User: An antibody against this site has to solve a mixed chemical problem: greasy methionine, leucine and valine side chains sit among histidines and acidic residues, so it needs both hydrophobic cover and well-placed polar groups. The target is ClpS, the bacterial adapter that delivers certain proteins to the Clp protease. Everything here, structures and outcomes alike, comes from a model's predictions; no assay has measured any binding. Residues are numbered sequentially along each chain.
Target sequence, ClpS: MSETPRKPRSESGAIRPGGTPPDAGPRRADARRSAAAKNVPQGRVDRLPPYKLLLHNDDVHDMAYVVQTIQELTALSREEATQRMLEAHHTGVALLLVTHKERAELYAEQFAAKGLTVTIEPA
Starting antibody, heavy then light variable domain: VH: QVQLQQSGAELAKPGASVNLSCKASGYTFTNYIMHWVKQRPGQGLEWIGYILAMFDYISYNQQFKDKATLTADKSSSTAYMQLSRLTYEDSSVYYCARSGGFGQKPSSPIDVWGTGTTVTVSS VL: DVLMTQIPLSLPVSLGDQASISCRSSQNLQDLYRRDSLEWYLQKPGQSPKLLIYKVSNRFSGVPDRFSGSGSGTDFTLKISRVEAEDLGVYYCFQMYSLTGTFGSGTKLEIK

Predicted complex (target, then binder):
Amino acid sequence: MSETPRKPRSESGAIRPGGTPPDAGPRRADARRSAAAKNVPQGRVDRLPPYKLLLHNDDVHDMAYVVQTIQELTALSREEATQRMLEAHHTGVALLLVTHKERAELYAEQFAAKGLTVTIEPA
Amino acid sequence: QVQLQQSGAELAKPGASVNLSCKASGYTFTNYIMHWVKQRPGQGLEWIGYILAMFDYISYNQQFKDKATLTADKSSSTAYMQLSRLTYEDSSVYYCARSGGFGQKPSSPIDVWGTGTTVTVSS
Amino acid sequence: DVLMTQIPLSLPVSLGDQASISCRSSQNLQDLYRRDSLEWYLQKPGQSPKLLIYKVSNRFSGVPDRFSGSGSGTDFTLKISRVEAEDLGVYYCFQMYSLTGTFGSGTKLEIK
């Protein structure tokens, strides 16, 4: 069985207050992200910019696998994960959560390792 | 062959409730979304809601949230809609319709419709 | 809630004419994070609706190529290049934005 989802990444928000000054990242390389990694005074993080984690629909994986994967990788409940899966299914993309850039990047890698297409972008 | 068999015509008095059924055959019932649609005589289609039995997930049109109750019986592959506190405006044809299977084939559109159940509310 | 408005409500034609039916959404269906999921259905007299077009422009299996769909965002069109008698009936657009669906008001295609 081969499961190679293709195409752009997606994001979602759930557990974090979205209004905290930003914590978190997108589809295209963020020049701020690169510059911040090099030019930030080391250890400085007053507020991390928020990033959206976007789940894109695919027609390869069954609904149960998508829901299970969201539950394994995030703190979303089964009901919340089901809702995100259905939204991606109906409209092509769903917002999984909002978090700071580095964590959003880690999520995108974790989802990709599970064969799902997830992208990030600034909130 | 995919079929949706709907229950027979209902005659009810104002204030009563009715239960409509939609028995699915020819596919894996729990993997597909089941929609319910209302059509008053000579009028257009109104989307009531859907149920996805795999997750017991229900989505309602807000206008029907206090009128319709959607359930499903996985063992008999049957979707149900109860209409409560009937009024003359509930006299309509009610369709069940399938969409959005996963794990079997990609499909998001409503591709199979039942033949409809006529509900007549009369004193 | 998304409202779907169809124009015209009634479209009288002669057989062989080209027909064009419009559907307008109250919200942009091609929002940054969502793709258009607009569908077209035909309901012939005394029958259940039948799928014609999904995802704006894809013809469902068995649908003749004289049917075509187009549009994006808020404005969508169904065209019939040469109307045949079996095309008569009421046409509905449908969208599923997020988790709720909405049918358009309907366009009756009928003989002049």
């Amino acid at each position: 069985m081969s499961e190679t989802p293709r195409k752009p990444r997606s994001e979602s928000g759930a557990i974090r207050p979205g209004g905290t000054p930003p914590d978190a990242g997108p589809r295209r390389a963020d020049a701020r992200r690169s510059a911040a990694a090099k030019n930030v005074p080391q250890g400085r993080v007053d507020r991390l910019p928020p990033y959206k984690l976007l789940l894109h629909n695919d027609d390869v994986h069954d609904m149960a696998y998508v829901v299970q994967t969201i539950q394994e990788l995030t703190a979303l409940s089964r009901e919340e994960a089901t809702q995100r899966m259905l939204e991606a299914h109906h409209t092509g993309v769903a917002l999984l959560l909002v978090t700071h850039k580095e964590r959003a990047e880690l999520y995108a890698e974790q989802f990709a390792a599970k064969g799902l297409t997830v992208t990030i972008e600034p909130a | 062959q995919v079929q949706l068999q709907q229950s027979g015509a209902e005659l009810a008095k104002p204030g009563a409730s009715v239960n409509l059924s939609c028995k699915a055959s020819g596919y894996t019932f729990t993997n597909y979304i089941m929609h319910w649609v209302k059509q008053r005589p000579g009028q257009g289609l109104e989307w009531i809601g859907y149920i996805l039995a795999m997750f017991d997930y229900i989505s309602y049109n807000q206008q029907f949230k206090d009128k319709a109750t959607l359930t499903a019986d996985k063992s008999s592959s049957t979707a149900y809609m109860q209409l409560s506190r009937l009024t003359y405006e509930d006299s309509s044809v009610y369709y069940c319709a399938r969409s959005g299977g996963f794990g079997q084939k990609p499909s998001s559109p409503i591709d199979v419709w039942g033949t409809g159940t006529t509900v007549t509310v009369s004193s | 809630d998304v409202l779907m408005t169809q124009i015209p409500l009634s479209l009288p034609v002669s057989l062989g004419d080209q027909a064009s039916i419009s559907c307008r959404s109250s919200q942009n269906l091609q929002d940054l994070y969502r793709r258009d999921s607009l569908e077209w259905y035909l309901q012939k007299p005394g029958q259940s609706p039948k799928l014609l077009i999904y995802k704006v422009s894809n013809r469902f299996s068995g649908v003749p190529d004289r049917f075509s769909g187009s549009g994006s965002g808020t404005d969508f069109t169904l065209k019939i290049s040469r109307v045949e008698a079996e095309d008569l009936g009421v046409y509905y657009c449908f969208q599923m934005y997020s988790l709720t669906g909405t049918f358009g008001s309907g366009t009756k295609l009928e003989i002049k």
The starting antibody is the first baseline. Is it true, as my colleague thinks, that the variant with heavy-chain leucine 52 to valine, tyrosine 57 to leucine and phenylalanine 102 to glycine, plus light-chain serine 37 to glycine, binds more poorly than the baseline?

Reply: Yes, your colleague is right: it is predicted to bind far more weakly, so the baseline stays. In the baseline, Leu52 and Tyr57 in CDR-H2 cover the target's Leu86, with Leu52 also on Met63 and Tyr57 on Thr82 and Gln83. Phe102 in CDR-H3 lies against His61, Asp62 and Met63, while light-chain Ser37 in CDR-L1 hydrogen-bonds to the backbone of His90. The model finds no dependable pose for the variant, so its new contacts can't be read. Losing so much side-chain bulk at once is a likely reason, but the replacements can't be separated.

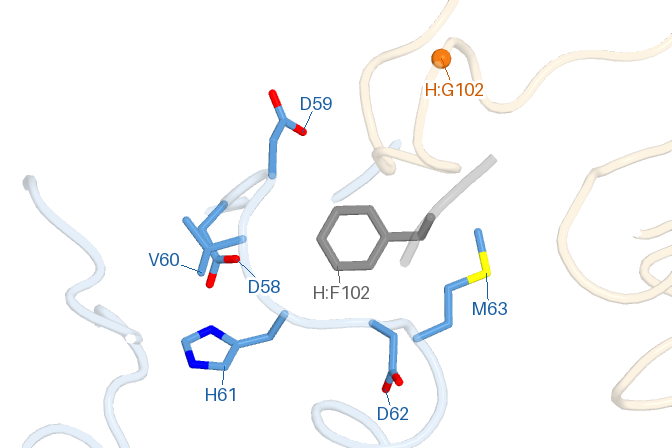
Heavy-chain phenylalanine 102 (gray) to glycine (orange), with the target's Asp58 to Met63 in blue. Here and below, any dashes link polar atoms that lie close in one sampled model; a bond that most other predictions lack is treated as absent in the text.

User: Is the interaction with the target likely to be reinforced by heavy-chain serine 107 to arginine, in CDR-H3?

Reply: No, it is likely left as is, and the baseline stays. Ser107 only grazes the target's His89, and Arg107 does little more, brushing His89 and His90. Arginine's charge probably earns little because it finds no acidic partner in this pose. Elsewhere, light-chain Tyr33 loses its packing on Lys52, and Arg35 its backbone hydrogen bond with Thr91.

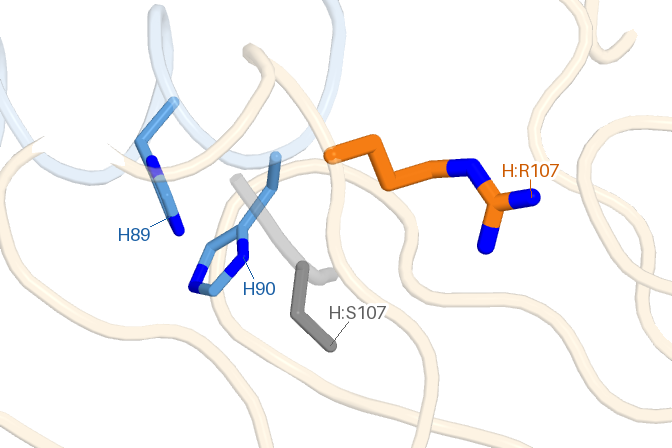
Heavy-chain serine 107 to arginine, near the target's His89 and His90.

User: State how heavy-chain phenylalanine 55 to valine and phenylalanine 102 to leucine, with light-chain tyrosine 33 to isoleucine and leucine 99 to proline, alter the interaction.

Reply: The interaction is predicted to be diminished, so this variant is set aside. Phe55 in CDR-H2 fills a greasy patch of Met63, Val67, Thr82 and Met85; Val55 keeps only Thr82. Leu102 gives up side-chain packing for backbone hydrogen bonds with Met63 and Ala64. In the light chain, Ile33 loses Tyr33's hydrogen bond to Glu121 and rests on Asn57 instead, while Pro99 holds none of Leu99's contacts with Gln83, Leu86 and Glu87. The binder also shifts. Lost side-chain reach is a plausible cause, though no single replacement can be blamed.

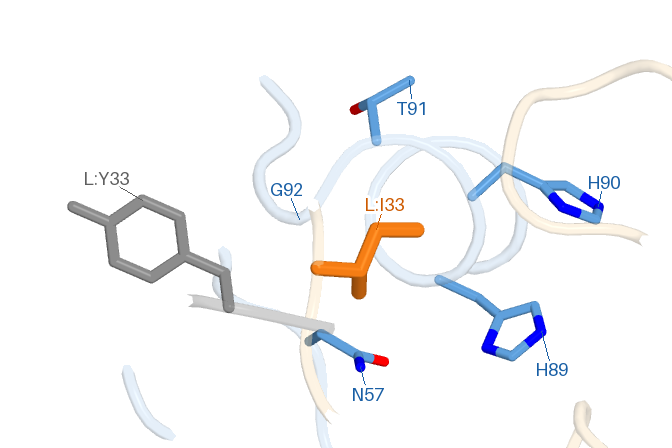
Light-chain tyrosine 33 to isoleucine, with the target's Asn57 and His89 to Gly92.

User: If heavy-chain serine 108 became glycine and light-chain serine 37 became tyrosine, would you call the result a stronger or weaker binder?

Reply: Stronger, by prediction, and both replacements carry forward into a new baseline. Ser108 in CDR-H3 merely skims His89, and Gly108 makes no lasting contact. Tyr37 trades serine's hydrogen bond to the His90 backbone for packing across His90, Thr91 and Gly92. The broader aromatic surface may explain the gain, but the binder also shifts and the pair was not split.

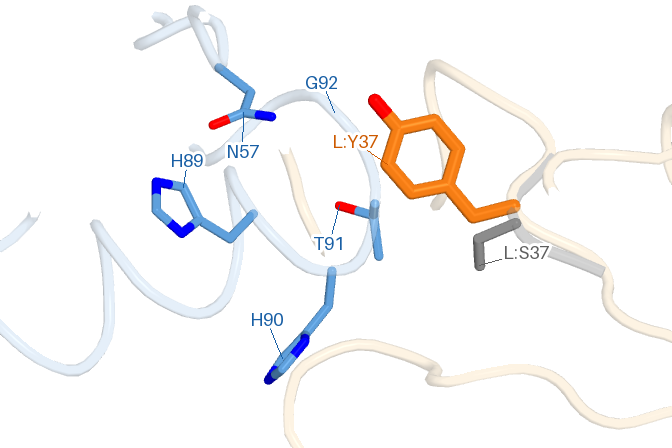
Light-chain serine 37 to tyrosine, with the target's Asn57 and His89 to Gly92.

User: On that baseline, would heavy-chain phenylalanine 102 to tryptophan hurt how this binder sticks to the target?

Reply: No, it should help, according to the model, and Trp102 joins the baseline. After the previous shift, Phe102 had no steady contact. Trp102 reaches a broad area including Leu55, Asn57, His61, Val66, Met85 and Ala88, and its side chain hydrogen-bonds to Asp58 and the His61 backbone. Tryptophan's large aromatic surface with a polar NH plausibly suits this mixed patch. The pose moves again, gaining a light-chain Lys55 salt bridge with Asp59 but losing Ser98's hydrogen bond to Glu87.

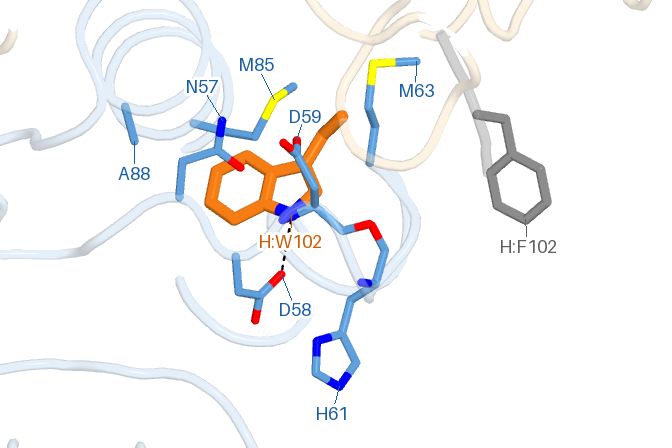
Heavy-chain phenylalanine 102 to tryptophan, with the target's Asn57, Asp58, Asp59, His61, Met63, Met85 and Ala88.

User: My colleague expects heavy-chain methionine 54 to lysine with light-chain methionine 96 to isoleucine to bind more poorly than the baseline. Is that so?

Reply: Yes, that matches the prediction: binding is weaker, and the baseline stays. Met54 in CDR-H2 packs on Met63 and Ala64, whereas Lys54 just brushes Arg78, where two positive charges would tend to repel. Ile96 in CDR-L3 keeps methionine's packing on His90. That points towards Lys54, but the replacements came together and the pose shifted.

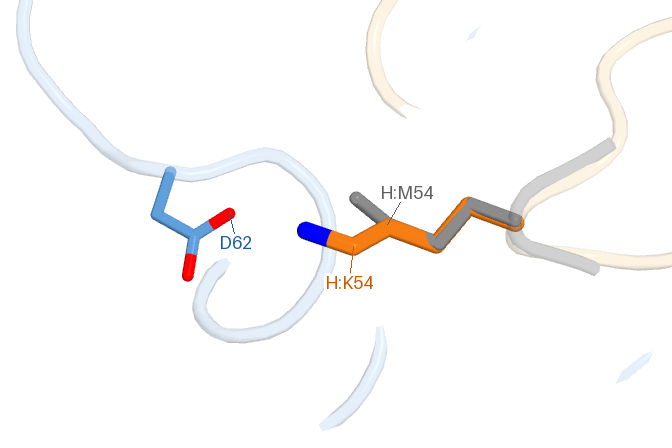
Heavy-chain methionine 54 to lysine, with the target's Asp62.

User: Would heavy-chain serine 99 to glutamate, in CDR-H3, be likely to reinforce the interaction?

Reply: No, the model expects it to stay about the same, so the baseline is kept. Ser99 has no steady contact, while Glu99 hydrogen-bonds to His89 and His90. However, heavy-chain Tyr50 loses its own hydrogen bond to His90, so the new polar contact may largely replace an old one.

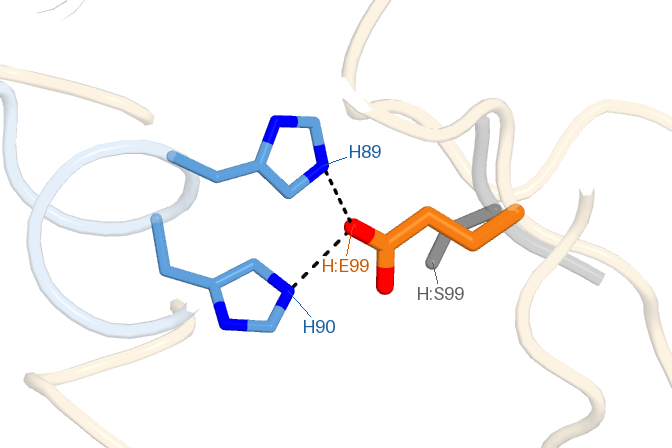
Heavy-chain serine 99 to glutamate, with the target's His89 and His90.

User: State how heavy-chain isoleucine 33 to leucine and light-chain arginine 34 to valine alter the interaction.

Reply: Together they are predicted to leave it essentially unaltered, and neither is carried forward. Leu33 in CDR-H1 packs on Leu86, which Ile33 only skimmed along with the neighbouring histidines. At light-chain 34, in CDR-L1, arginine and valine both pack on Thr91. Arginine's charge has no acidic partner in this baseline, which may be why losing it costs little.

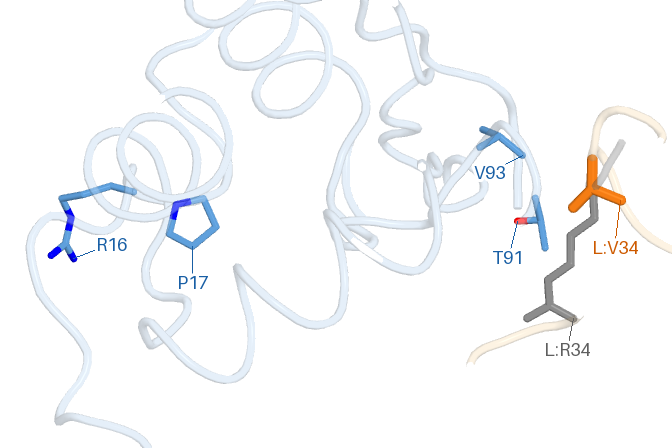
Light-chain arginine 34 to valine, with the target's Arg16, Pro17, Thr91 and Val93.

User: Suppose heavy-chain tryptophan 102 became leucine and light-chain tyrosine 97 became tryptophan. Stronger or weaker?

Reply: Weaker, the model predicts, so Trp102 and Tyr97 stay. Leu102 packs only on Met63, giving up tryptophan's wide contact and both its hydrogen bonds. Position 97, in CDR-L3, has no steady contact with either residue. The smaller, nonpolar leucine is therefore the likelier cause, though the pair was not separated and the pose shifts.

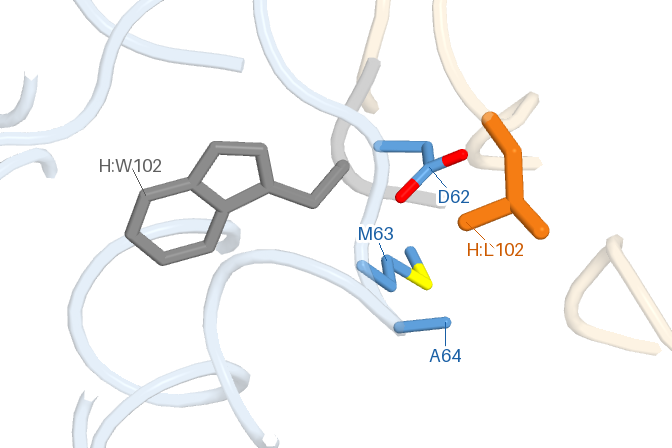
Heavy-chain tryptophan 102 to leucine, with the target's Asp62, Met63 and Ala64.

User: Would heavy-chain glycine 101 and tryptophan 102 both to glutamine, with light-chain glutamine 27 to valine and leucine 99 to asparagine, hurt binding?

Reply: Yes, it's predicted to hurt badly, and the baseline stands. Gln102 still hydrogen-bonds to Asn57 and the Asp58 backbone, but loses the greasy contacts with Leu55, Val66 and Met85. Gln101 packs on Met63. Asn99 hydrogen-bonds to the backbones of Gln83 and Glu87 while keeping Leu86, and position 27 touches nothing steadily before or after. Even a regained salt bridge from light-chain Arg34 to Glu87 doesn't rescue the variant. Polar groups probably can't replace the lost aromatic surface, but the shares of blame are unknown.

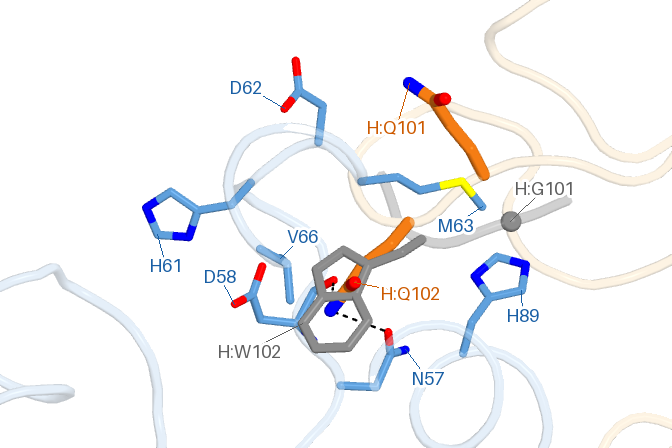
Heavy-chain glycine 101 and tryptophan 102 to glutamine, with the target's Asn57, Asp58, His61, Asp62, Met63, Val66 and His89.

User: Is my colleague right that heavy-chain tyrosine 57 to phenylalanine binds more poorly than the baseline?

Reply: No, binding is predicted to be comparable, and Tyr57 remains. Phe57 keeps the packing on Thr82, Gln83 and Leu86, losing only Glu79. The aromatic ring, present in both, seems to matter more than tyrosine's hydroxyl.

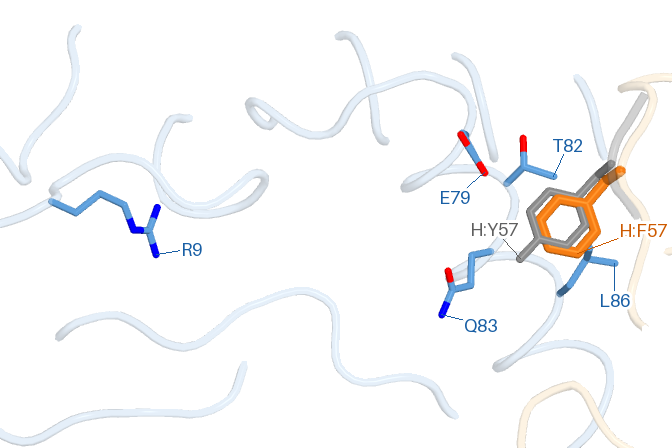
Heavy-chain tyrosine 57 to phenylalanine, with the target's Arg9, Glu79, Thr82, Gln83 and Leu86.

User: Is the interaction likely to be reinforced by heavy-chain methionine 54 to lysine and glycine 101 to valine, with light-chain arginine 35 to lysine and methionine 96 to isoleucine?

Reply: Yes, likely reinforced, and all of these replacements enter the baseline. Val101 packs on Met63, Met85 and His89, where glycine made only slight contact. Lys54 now rests on Met63, and Ile96 again keeps His90. Lys35 retains the backbone hydrogen bond with Thr91 but loses arginine's hydrogen bond to His56. Trp102 exchanges its hydrogen bond to Asp58 for one to the Met85 backbone. Lys54 and Ile96 were weaker as a pair, so the difference lies with Val101, Lys35 or both in this setting. Valine's added greasy surface is a reasonable guess.

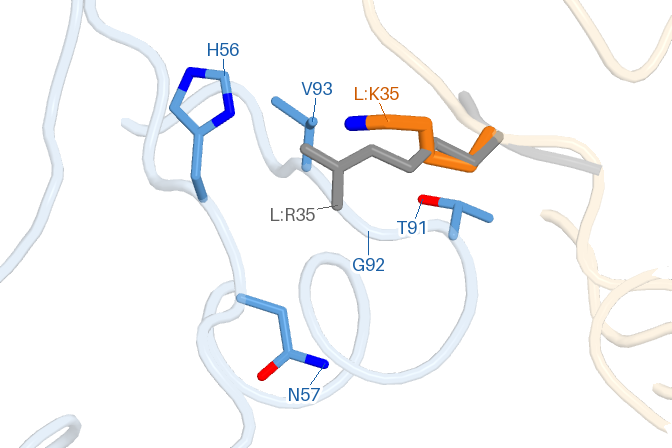
Light-chain arginine 35 to lysine, with the target's His56, Asn57, Thr91, Gly92 and Val93.

User: State how light-chain leucine 32 to histidine, in CDR-L1, alters the interaction with this new baseline.

Reply: It is predicted to leave the interaction unaltered, so Leu32 stays. Leucine has no steady contact there; His32 gains a hydrogen bond to Glu121. One added polar contact, perhaps at the edge of the interface, evidently isn't enough to change the prediction.

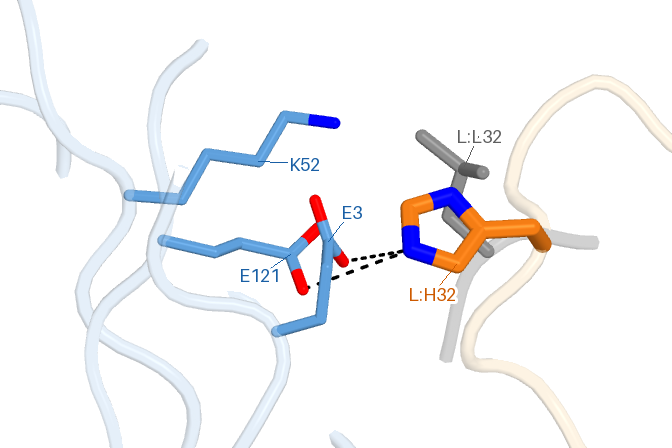
Light-chain leucine 32 to histidine, with the target's Glu3, Lys52 and Glu121.

User: If light-chain tyrosine 37 were made lysine, would the binder be stronger or weaker?

Reply: Neither; it is predicted to be comparable, and Tyr37 is kept. Lysine gives up the packing on His90, Thr91 and Gly92 but hydrogen-bonds to Asn57 and the His89 backbone. Polar contacts may offset the lost aromatic surface here.

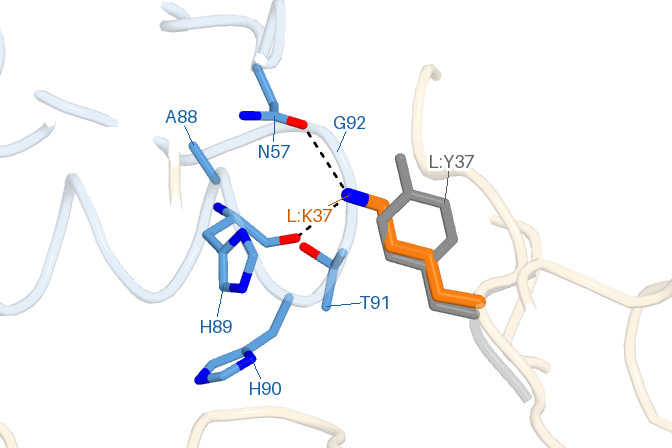
Light-chain tyrosine 37 to lysine, with the target's Asn57 and Ala88 to Gly92.

User: Would heavy-chain serine 107 to phenylalanine with light-chain tyrosine 33 to phenylalanine hurt how this binder sticks?

Reply: Yes, it's predicted to hurt a great deal, and the baseline survives. Ser107 now hydrogen-bonds to Asp59; Phe107 loses that and packs on Leu86 and His90 instead. Phe33 barely meets Thr91, whereas Tyr33 packs on Leu54 and Val93. Trp102 also loses Leu55. Phenylalanine cannot replace serine's polar contact with an acidic residue, but which replacement does more harm is unresolved.

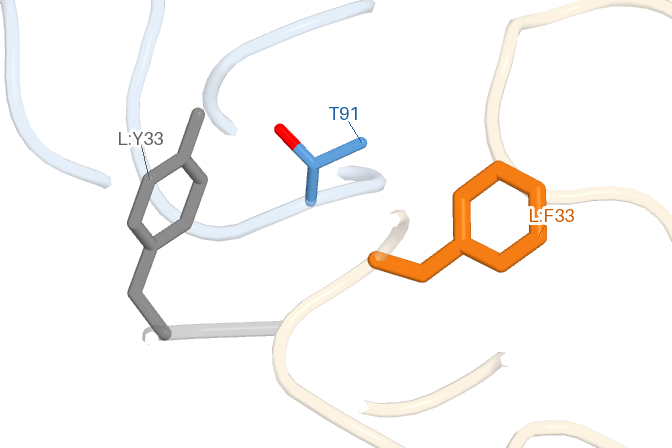
Light-chain tyrosine 33 to phenylalanine, with the target's Thr91.

User: Which design ends up best?

Reply: The best is the last baseline, carrying heavy-chain Lys54, Val101, Trp102 and Gly108 and light-chain Lys35, Tyr37 and Ile96. It is predicted to bind far better than the starting antibody.
Final antibody, heavy then light variable domain: VH: QVQLQQSGAELAKPGASVNLSCKASGYTFTNYIMHWVKQRPGQGLEWIGYILAKFDYISYNQQFKDKATLTADKSSSTAYMQLSRLTYEDSSVYYCARSGVWGQKPSGPIDVWGTGTTVTVSS VL: DVLMTQIPLSLPVSLGDQASISCRSSQNLQDLYRKDYLEWYLQKPGQSPKLLIYKVSNRFSGVPDRFSGSGSGTDFTLKISRVEAEDLGVYYCFQIYSLTGTFGSGTKLEIK

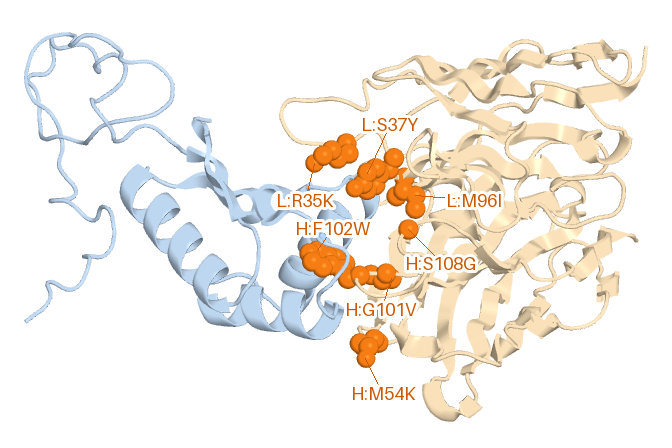
The whole final complex, with ClpS in pale blue, the antibody in pale orange and the side chains that differ from the start as orange spheres.

User: What does this target want from a binder?

Reply: The predictions favor a large aromatic side chain at the centre of the heavy chain's contact. Trp102 is the clearest case, since phenylalanine to tryptophan was tested alone; glycine, leucine and glutamine there all appeared in weaker variants, though always with other replacements. Around it, Leu52, Phe55 and Val101 cover the greasy patch around Met63, and position 57 wants an aromatic ring, with tyrosine and phenylalanine about equal.

On the light chain, Leu99 suits Leu86 and its neighbours, and methionine or isoleucine at 96 can cover His90. Tyr33 looks worth keeping, since isoleucine and phenylalanine there came only in weaker variants. Position 37 accepts tyrosine or lysine. Near Asp59, the predictions favor a small polar Ser107 and a positively charged light-chain Lys55.

What to avoid is trimming the greasy side chains, or swapping them for polar ones that form hydrogen bonds but cover less surface. Lysine at heavy-chain 54 is uncertain: it appears in both a weaker and a stronger variant, so its value seems to depend on its surroundings.